User: What chemical problem does this site on the Jannaschia DUF3572 domain-containing protein pose for a nanobody?

Target sequence: MTQDHAEVIALGALGWLAEADLLDTFMSATGAERDAIRAAAESPEFLGAVLDFALMDDTWVRGICDAQNLSYDSLLRARAALPGGDLPHWT

Starting nanobody: EVQLVESGGGLVQAGGSLRLFCAASGFTLGNYQVAWLRQAPGKRREWVALILKSGGTLYADSVKDRFTISRDNAKNTVSLQMNSLKPEDTAIYFCARLENDDELLWGQGTQVTVSS

A model of the two together, with the target as the first chain:
Amino acid sequence: MTQDHAEVIALGALGWLAEADLLDTFMSATGAERDAIRAAAESPEFLGAVLDFALMDDTWVRGICDAQNLSYDSLLRARAALPGGDLPHWT
Amino acid sequence: EVQLVESGGGLVQAGGSLRLFCAASGFTLGNYQVAWLRQAPGKRREWVALILKSGGTLYADSVKDRFTISRDNAKNTVSLQMNSLKPEDTAIYFCARLENDDELLWGQGTQVTVSS
């Protein structure tokens, strides 16, 4: 999976989180502000953080993958293709 | 057989406007999220705009308030309205959709050149 592909997946996840009313929860969990999210969306590091957040809950993973017609493994592989994908970041 | 074809590129003076189109065949664009990406010479391909299946939109900060992504379901197209163009917007522009877990579907791209 290329980084370009992973970025598109992560943007879709961010959009899904916004539509599911989880954007406030994401901002609280990461410390991101609403205006900073737009600037940060150009950053592969931030898009990696979006996937880290989404991967915390199986229901969110299913919703994101269903909306994008992706298998569950796609979010994990997309995370690995973005910066910091080899670092411990949850549990 | 599914395809995306970008069009509407050209030469434009700085401060000008241009509208790009992404035409789909073999599938319904409204059932997918669609992204516009661009690649300038010697640079990585970068994301510029996304339209979700729901119609929600996201923009890269560098194009925010200047570019507008929209979808026309009747024509099965996605468009990118680009206003207040700058020389740094010069690039090949691609529209893309997720094909499956490992592949993006995109076209050959359309050249946009902004002269000062």
């Amino acid at each position: 999976m290329t980084q370009d592909h992973a970025e598109v997946i992560a943007l879709g996840a961010l959009g899904w989180l916004a539509e599911a009313d989880l954007l406030d929860t994401f901002m609280s969990a990461t410390g991101a502000e609403r205006d900073a999210i737009r600037a940060a969306a150009e950053s592969p590091e931030f898009l990696g953080a979006v996937l880290d957040f989404a991967l915390m809950d199986d229901t969110w993973v299913r919703g994101i993958c269903d909306a994008q017609n992706l298998s569950y493994d796609s979010l994990l592989r997309a995370r690995a293709a973005l910066p910091g994908g080899d670092l411990p970041h949850w549990t | 057989e599914v395809q995306l074809v970008e069009s509407g590129g050209g030469l434009v003076q700085a401060g000008g406007s241009l509208r790009l189109f992404c035409a789909a065949s073999g599938f319904t664009l409204g059932n997918y999220q669609v992204a516009w990406l661009r690649q300038a010479p010697g640079k990585r391909r970068e994301w510029v705009a996304l339209i979700l299946k729901s119609g929600g939109t996201l923009y890269a900060d560098s194009v925010k308030d200047r570019f507008t992504i929209s979808r026309d379901n009747a024509k099965n197209t996605v468009s990118l309205q680009m206003n207040s163009l700058k020389p740094e917007d010069t690039a090949i522009y691609f529209c893309a959709r997720l094909e499956n877990d490992d592949e993006l579907l995109w076209g050959q791209g359309t050249q946009v050149t902004v002269s000062s």

Model: The site is mostly helical and chemically mixed. The target's Val8, Ile9 and Leu11 offer hydrocarbon beside the exposed backbone of Gly12 and Gly15, while His5, Glu19, Gln68 and Arg77 supply polar and charged groups. A binder must cover the greasy part without depriving the polar groups of partners.

All structures and binding outcomes here come from a prediction model, not from measurement. Numbering is sequential along each chain, rather than by an antibody scheme. Each step mutates the template, the best design so far.

User: Hypothetically, would p.Tyr32Asp + p.Ser54Thr, in CDR1 and CDR2, make binding worse or better?

Model: Neither, by prediction, so the template stays. Binder Tyr32 only grazes target Asn69, and Asp32 finds no lasting partner. Thr54 keeps serine's hydrogen bond to target Glu19 and adds some packing there. Trading a marginal contact while preserving the hydroxyl plausibly changes little.

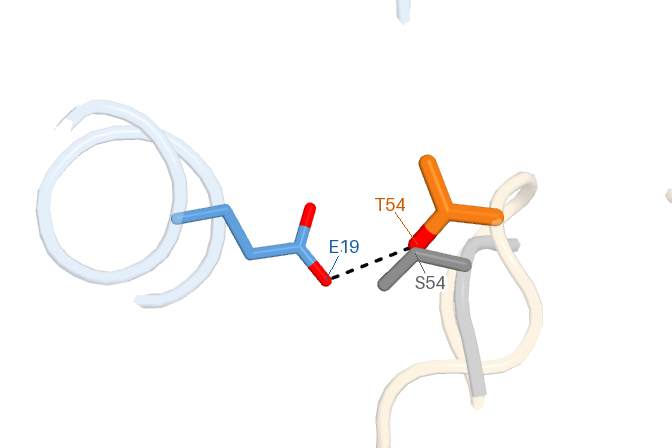
Close-up of p.Ser54Thr beside target Glu19, with the old side chain gray, the new one orange and target residues blue. In every panel, a dashed line is a polar contact in that particular model; only those that persist from model to model count as bonds in the text.

User: Does the nanobody bind better with p.Leu104Ile in CDR3?

Model: No, it is predicted to bind worse. Leu104 rests against target His5 and Val8, whereas the isoleucine variant cannot be docked with confidence. The two residues are isomers, so shape may matter here, but there are no reliable new contacts to show how.

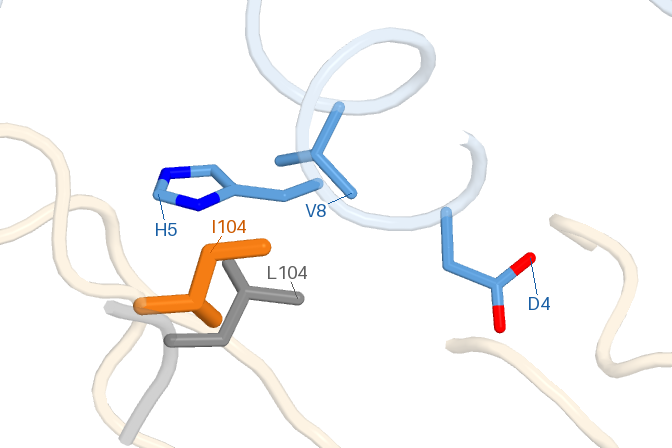
The p.Leu104Ile mutation with target Asp4, His5 and Val8.

User: Is the p.Asp102Glu variant, also in CDR3, a stronger binder than the template?

Model: No, they are computed to be equivalent, and aspartate stays. Glu102 loses the backbone hydrogen bond to target His5 but retains the salt bridge to target Arg77. That flexible arginine can presumably meet a carboxylate at either length.

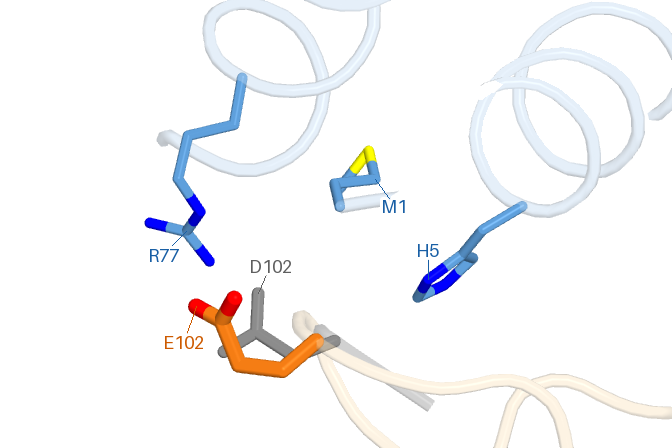
The p.Asp102Glu mutation with target Met1, His5 and Arg77.

User: True or false: p.Leu52Arg, in CDR2, makes it a weaker binder.

Model: True, in the prediction. Leu52 lies against target Gly15 and Glu19. Arginine might seem a natural partner for glutamate, yet no trustworthy binding mode emerges. Perhaps a bulky, strongly hydrated group fits badly so close to the helix.

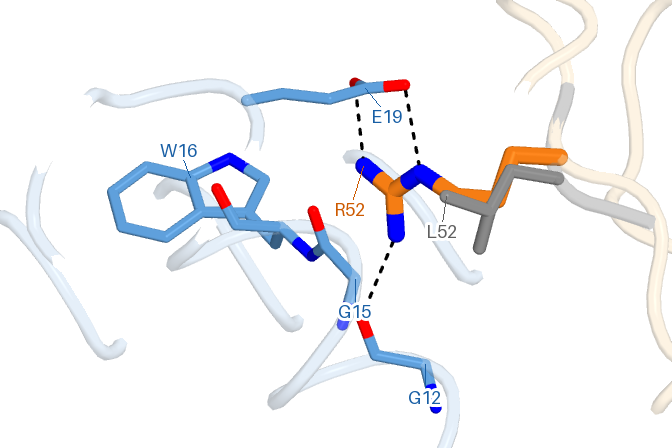
The p.Leu52Arg mutation with target Gly12, Gly15, Trp16 and Glu19.

User: Might p.Leu52Met + p.Leu98Asn, in CDR2 and CDR3, be expected to bind more poorly?

Model: No, it should bind far better, and it becomes the template. Met52 covers target Gly15 and Glu19 as leucine does. Leu98 packs against target Val8, Ile9, Gln68 and Leu70; Asn98 keeps the Leu70 contact and forms hydrogen bonds to His5 and the Gln68 backbone. Elsewhere, binder Ala35 and Leu37 meet target Val8, and binder Lys53 bonds to the target's Asp66 backbone.

An amide bridging two parts of the target is an attractive explanation, but neither mutation is tested alone, so they share the credit.

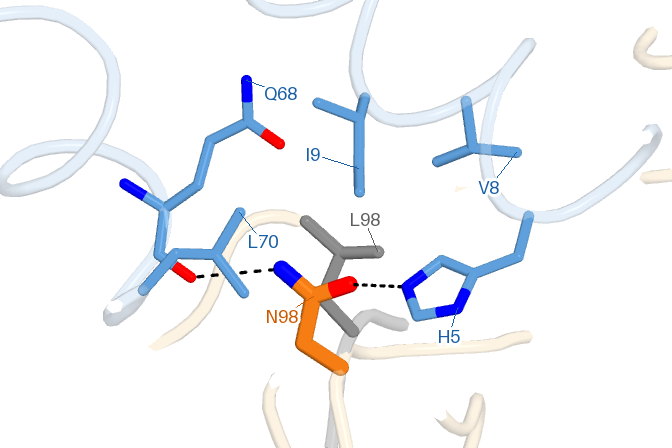
The p.Leu98Asn mutation with target His5, Val8, Ile9, Gln68 and Leu70.

User: Give me a call on p.Ser54Phe + p.Glu103Asp, in CDR2 and CDR3: keep, cut or indifferent?

Model: Cut; predicted binding worsens. Ser54 hydrogen-bonds to target Glu19, while Phe54 makes no stable contact, and the backbone of binder Gly56 takes up that glutamate. Either acid at binder position 103 merely brushes target His5. The missing hydroxyl is the likelier cause, though the pairing leaves that open.

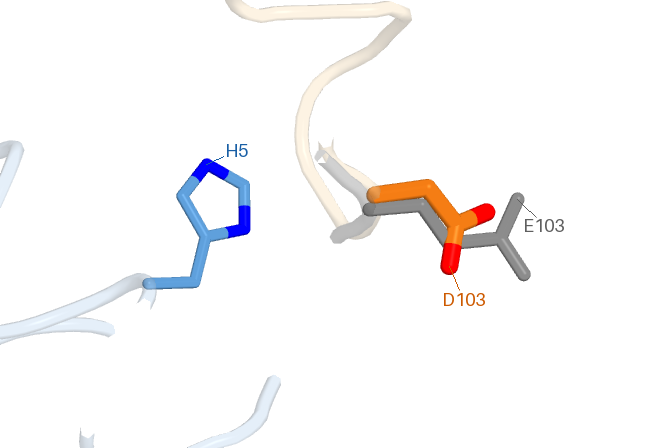
The p.Glu103Asp mutation with target His5.

User: Would p.Met52Ile, back in CDR2, make binding worse or better?

Model: Worse, according to the model. Ile52 still touches target Gly15 and Glu19, but binder Lys53 loses its bond to the target's Asp66 backbone, and binder Leu58 leaves target Leu11. Isoleucine branches nearer the backbone than leucine or methionine, which may disturb how the loop sits.

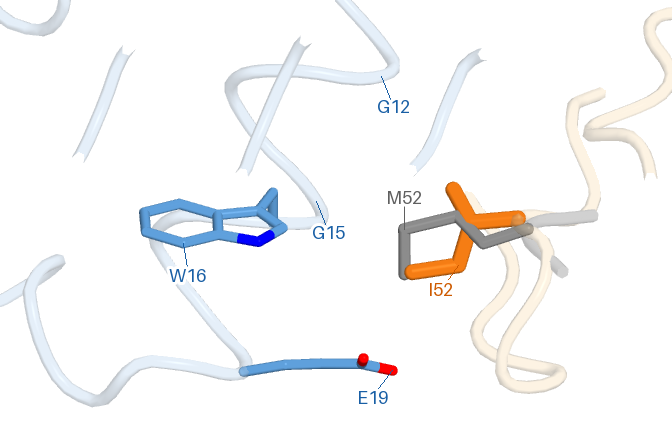
The p.Met52Ile mutation with target Gly12, Gly15, Trp16 and Glu19.

User: Does it bind better with p.Leu104Phe in CDR3?

Model: Yes, better binding is predicted, and the mutation joins the template. In the outgoing template, Leu104 packs only against target His5; Phe104 reaches both His5 and Val8. Binder Asp101 also settles against target Ser74 and Arg77. A broad, flat ring probably covers the histidine and valine more fully than leucine or isoleucine can.

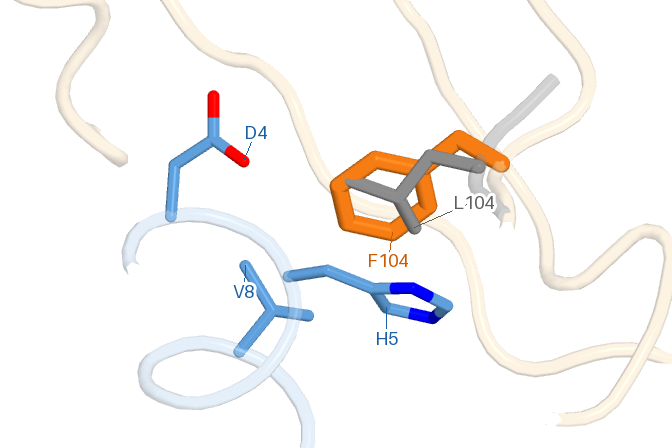
The p.Leu104Phe mutation with target Asp4, His5 and Val8.

User: Is p.Leu50Pro + p.Asn100Gln, in CDR2 and CDR3, stronger than the template?

Model: No, it is predicted to be weaker. Pro50 preserves leucine's contact with target Leu11, and Gln100 loses asparagine's faint contacts with target His5 and Leu70. Binder residues 58, 60 and 61 each lose some packing too. Proline lacks a backbone NH and may distort the strand, but either mutation could be responsible.

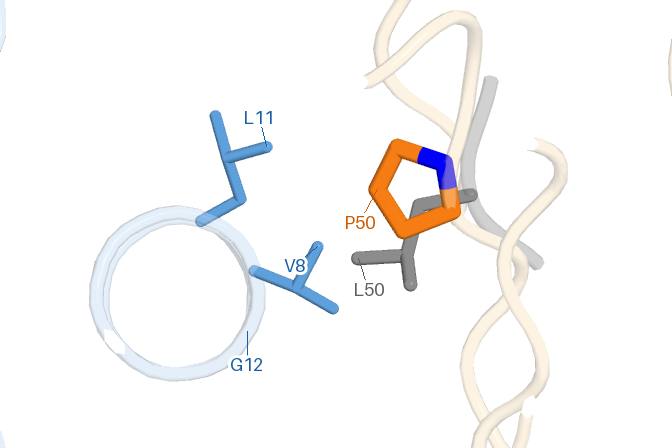
The p.Leu50Pro mutation with target Val8, Leu11 and Gly12.

User: True or false: on the present template, p.Asp102Glu weakens binding.

Model: False; predicted binding barely shifts, and aspartate again stays. Glu102 keeps both the salt bridge to target Arg77 and the backbone bond to target His5, adding a hydrogen bond to the target's Met1 backbone. The shared charge seems to matter more than the extra reach.

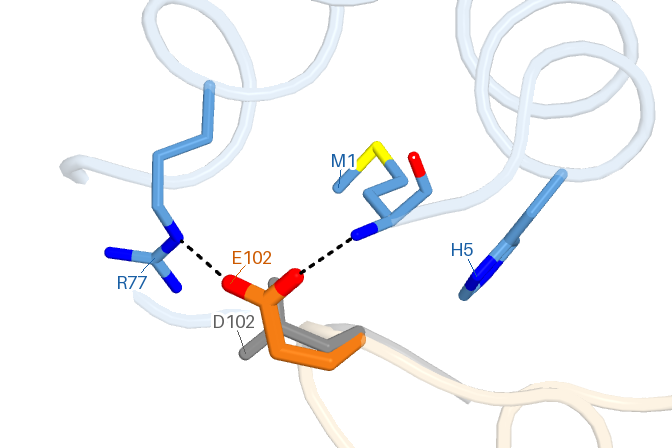
The p.Asp102Glu mutation on this template, with target Met1, His5 and Arg77.

User: Might p.Gly56Ser, in CDR2, be expected to bind more poorly?

Model: No, binding should be similar, so the template is unchanged. Gly56 hardly reaches target Glu19, while Ser56 hydrogen-bonds to it. Such a bond may do little more than replace one with water, especially as binder Ser54 already serves this glutamate.

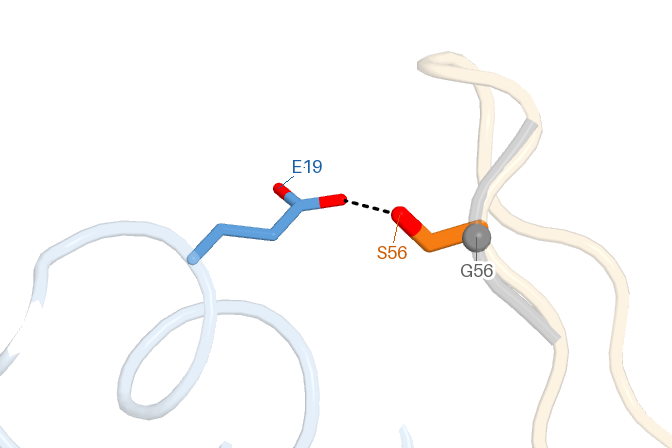
The p.Gly56Ser mutation with target Glu19.

User: What is your call on p.Leu50Phe in CDR2: keep, cut or indifferent?

Model: Cut; modelled binding worsens. Leu50 contacts target Leu11, and Phe50 spreads across Val8, Leu11 and Gly12, while binder Leu58 loses target Gly15. The ring may crowd the helix and displace neighbouring packing, so touching more residues need not mean a better fit.

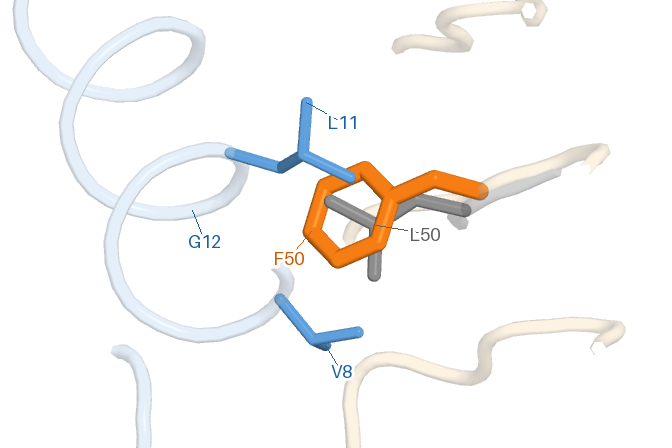
The p.Leu50Phe mutation with target Val8, Leu11 and Gly12.

User: Hypothetically, would p.Ala35Asn, in CDR1, make binding worse or better?

Model: Better, by prediction, and it is carried into the template. Ala35 packs against target Val8, which Asn35 only skims. Meanwhile, binder Trp47 gains Val8, Asp61 meets target Arg38, and Asp102 bonds to the target's Met1 backbone, though a few other contacts disappear. Asparagine's own contacts do not explain the gain; it may act by repositioning its neighbours.

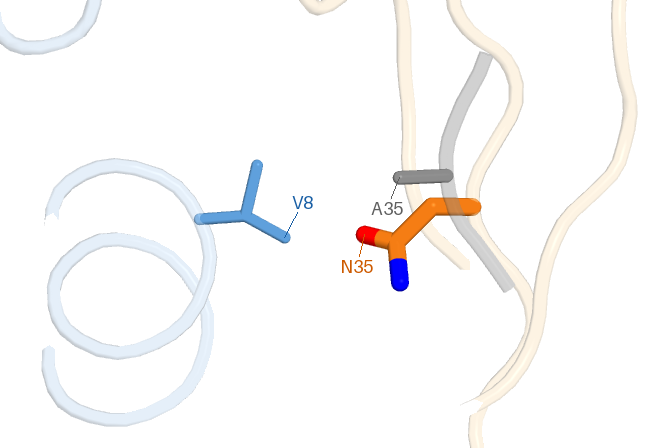
The p.Ala35Asn mutation with target Val8.

User: Does it bind better with p.Gly56Gln in CDR2?

Model: No, the prediction is about the same, and glycine stays. Where Gly56 scarcely meets target Glu19, Gln56 lies against it and hydrogen-bonds to the target's Gly15 backbone. Binder Met52 trades target Glu19 for Trp16. As with serine, added polar contact here seems to bring no net benefit.

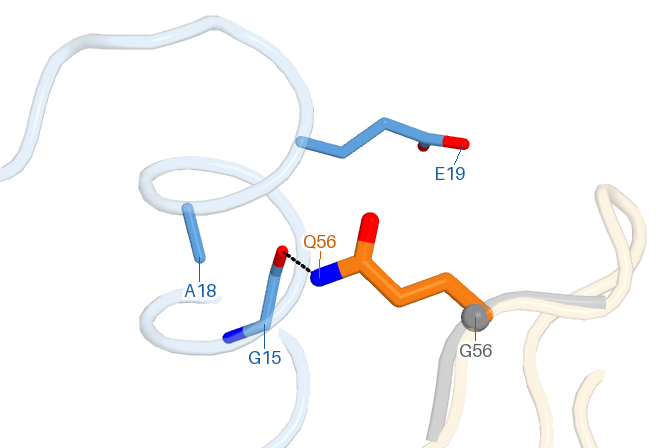
The p.Gly56Gln mutation with target Gly15, Ala18 and Glu19.

User: Is p.Leu50Ser + p.Leu58Tyr, both in CDR2, stronger than the template?

Model: No, it is computed to be far weaker. Both leucines pack against target Leu11. Ser50 hardly reaches it, and Tyr58 makes only glancing contact with target Leu11, Leu14, Gly15, Arg38 and Ala41. Losing the close hydrophobic cover over Leu11 is a likely cause, though the blame cannot be divided between the mutations.

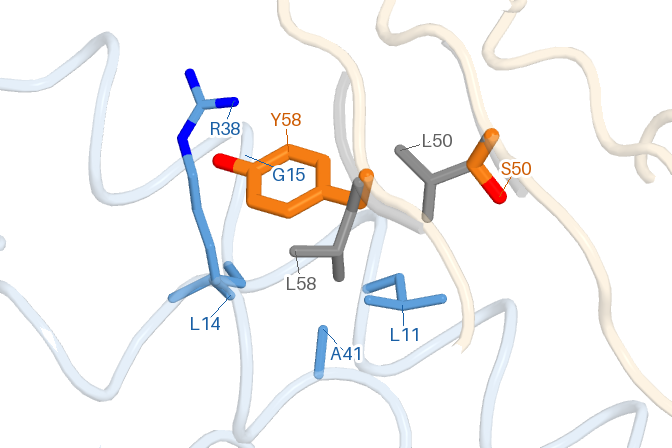
The p.Leu50Ser + p.Leu58Tyr mutations, with the old binder overlaid on the new pose, beside target Leu11, Leu14, Gly15, Arg38 and Ala41.

User: True or false: p.Phe104Lys, in CDR3, makes it a weaker binder.

Model: True, and the predicted loss is large. Phe104 covers target His5 and Val8, while Lys104 only brushes them. Binder Asn98 also loses its hold on target Gln68 and Leu70. A flexible, charged chain probably cannot replace the ring's nonpolar surface, and the rest of the loop may loosen with it.

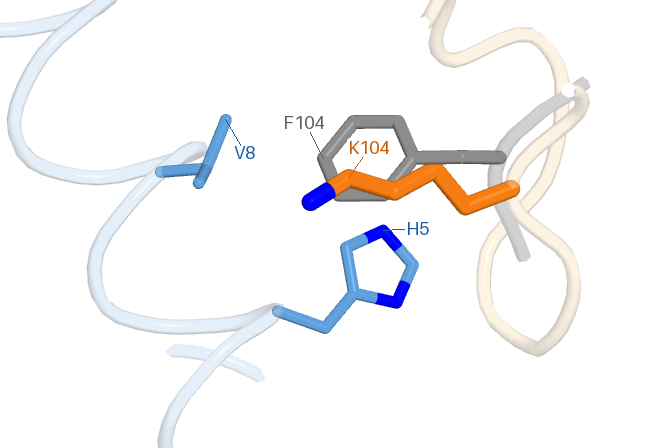
The p.Phe104Lys mutation with target His5 and Val8.

User: Which design comes out best overall?

Model: The one carrying p.Ala35Asn + p.Leu52Met + p.Leu98Asn + p.Leu104Phe. It is predicted to bind far better than the starting nanobody, with a confidently modelled interface.

Final sequence: EVQLVESGGGLVQAGGSLRLFCAASGFTLGNYQVNWLRQAPGKRREWVALIMKSGGTLYADSVKDRFTISRDNAKNTVSLQMNSLKPEDTAIYFCARNENDDEFLWGQGTQVTVSS

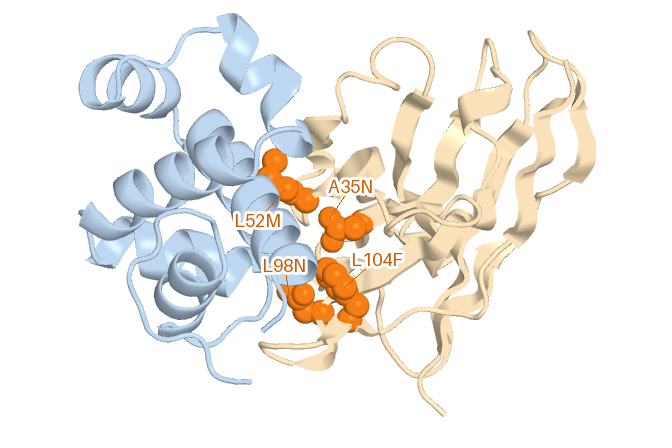
The whole final complex, with the target pale blue, the binder pale orange and side chains that differ from the start shown as orange spheres.

User: So what does this target want from a binder?

Model: The predictions favor well-fitted nonpolar cover along the target's first helix. Binder Trp47, Leu50 and Leu58 surround target Leu11, methionine at 52 lies over target Gly15 and Glu19, and phenylalanine at 104 spans target His5 and Val8.

Around these, the favored design places polar partners. Binder Asn98 links target His5 to the Gln68 backbone, although its benefit is seen only together with Met52. Binder Asp101 bonds to target Ser71 and Ser74, a small hydroxyl at 54 meets target Glu19, and either acid at 102 pairs with target Arg77. Asparagine is preferred to alanine at binder position 35, for unclear reasons.

The predictions argue against isoleucine or the positive residues tried at binder positions 52 and 104, and against phenylalanine at 50. Paired mutations also warn against proline or serine at 50, phenylalanine at 54 and tyrosine at 58. Extra hydrogen bonds from position 56 are expected to add little.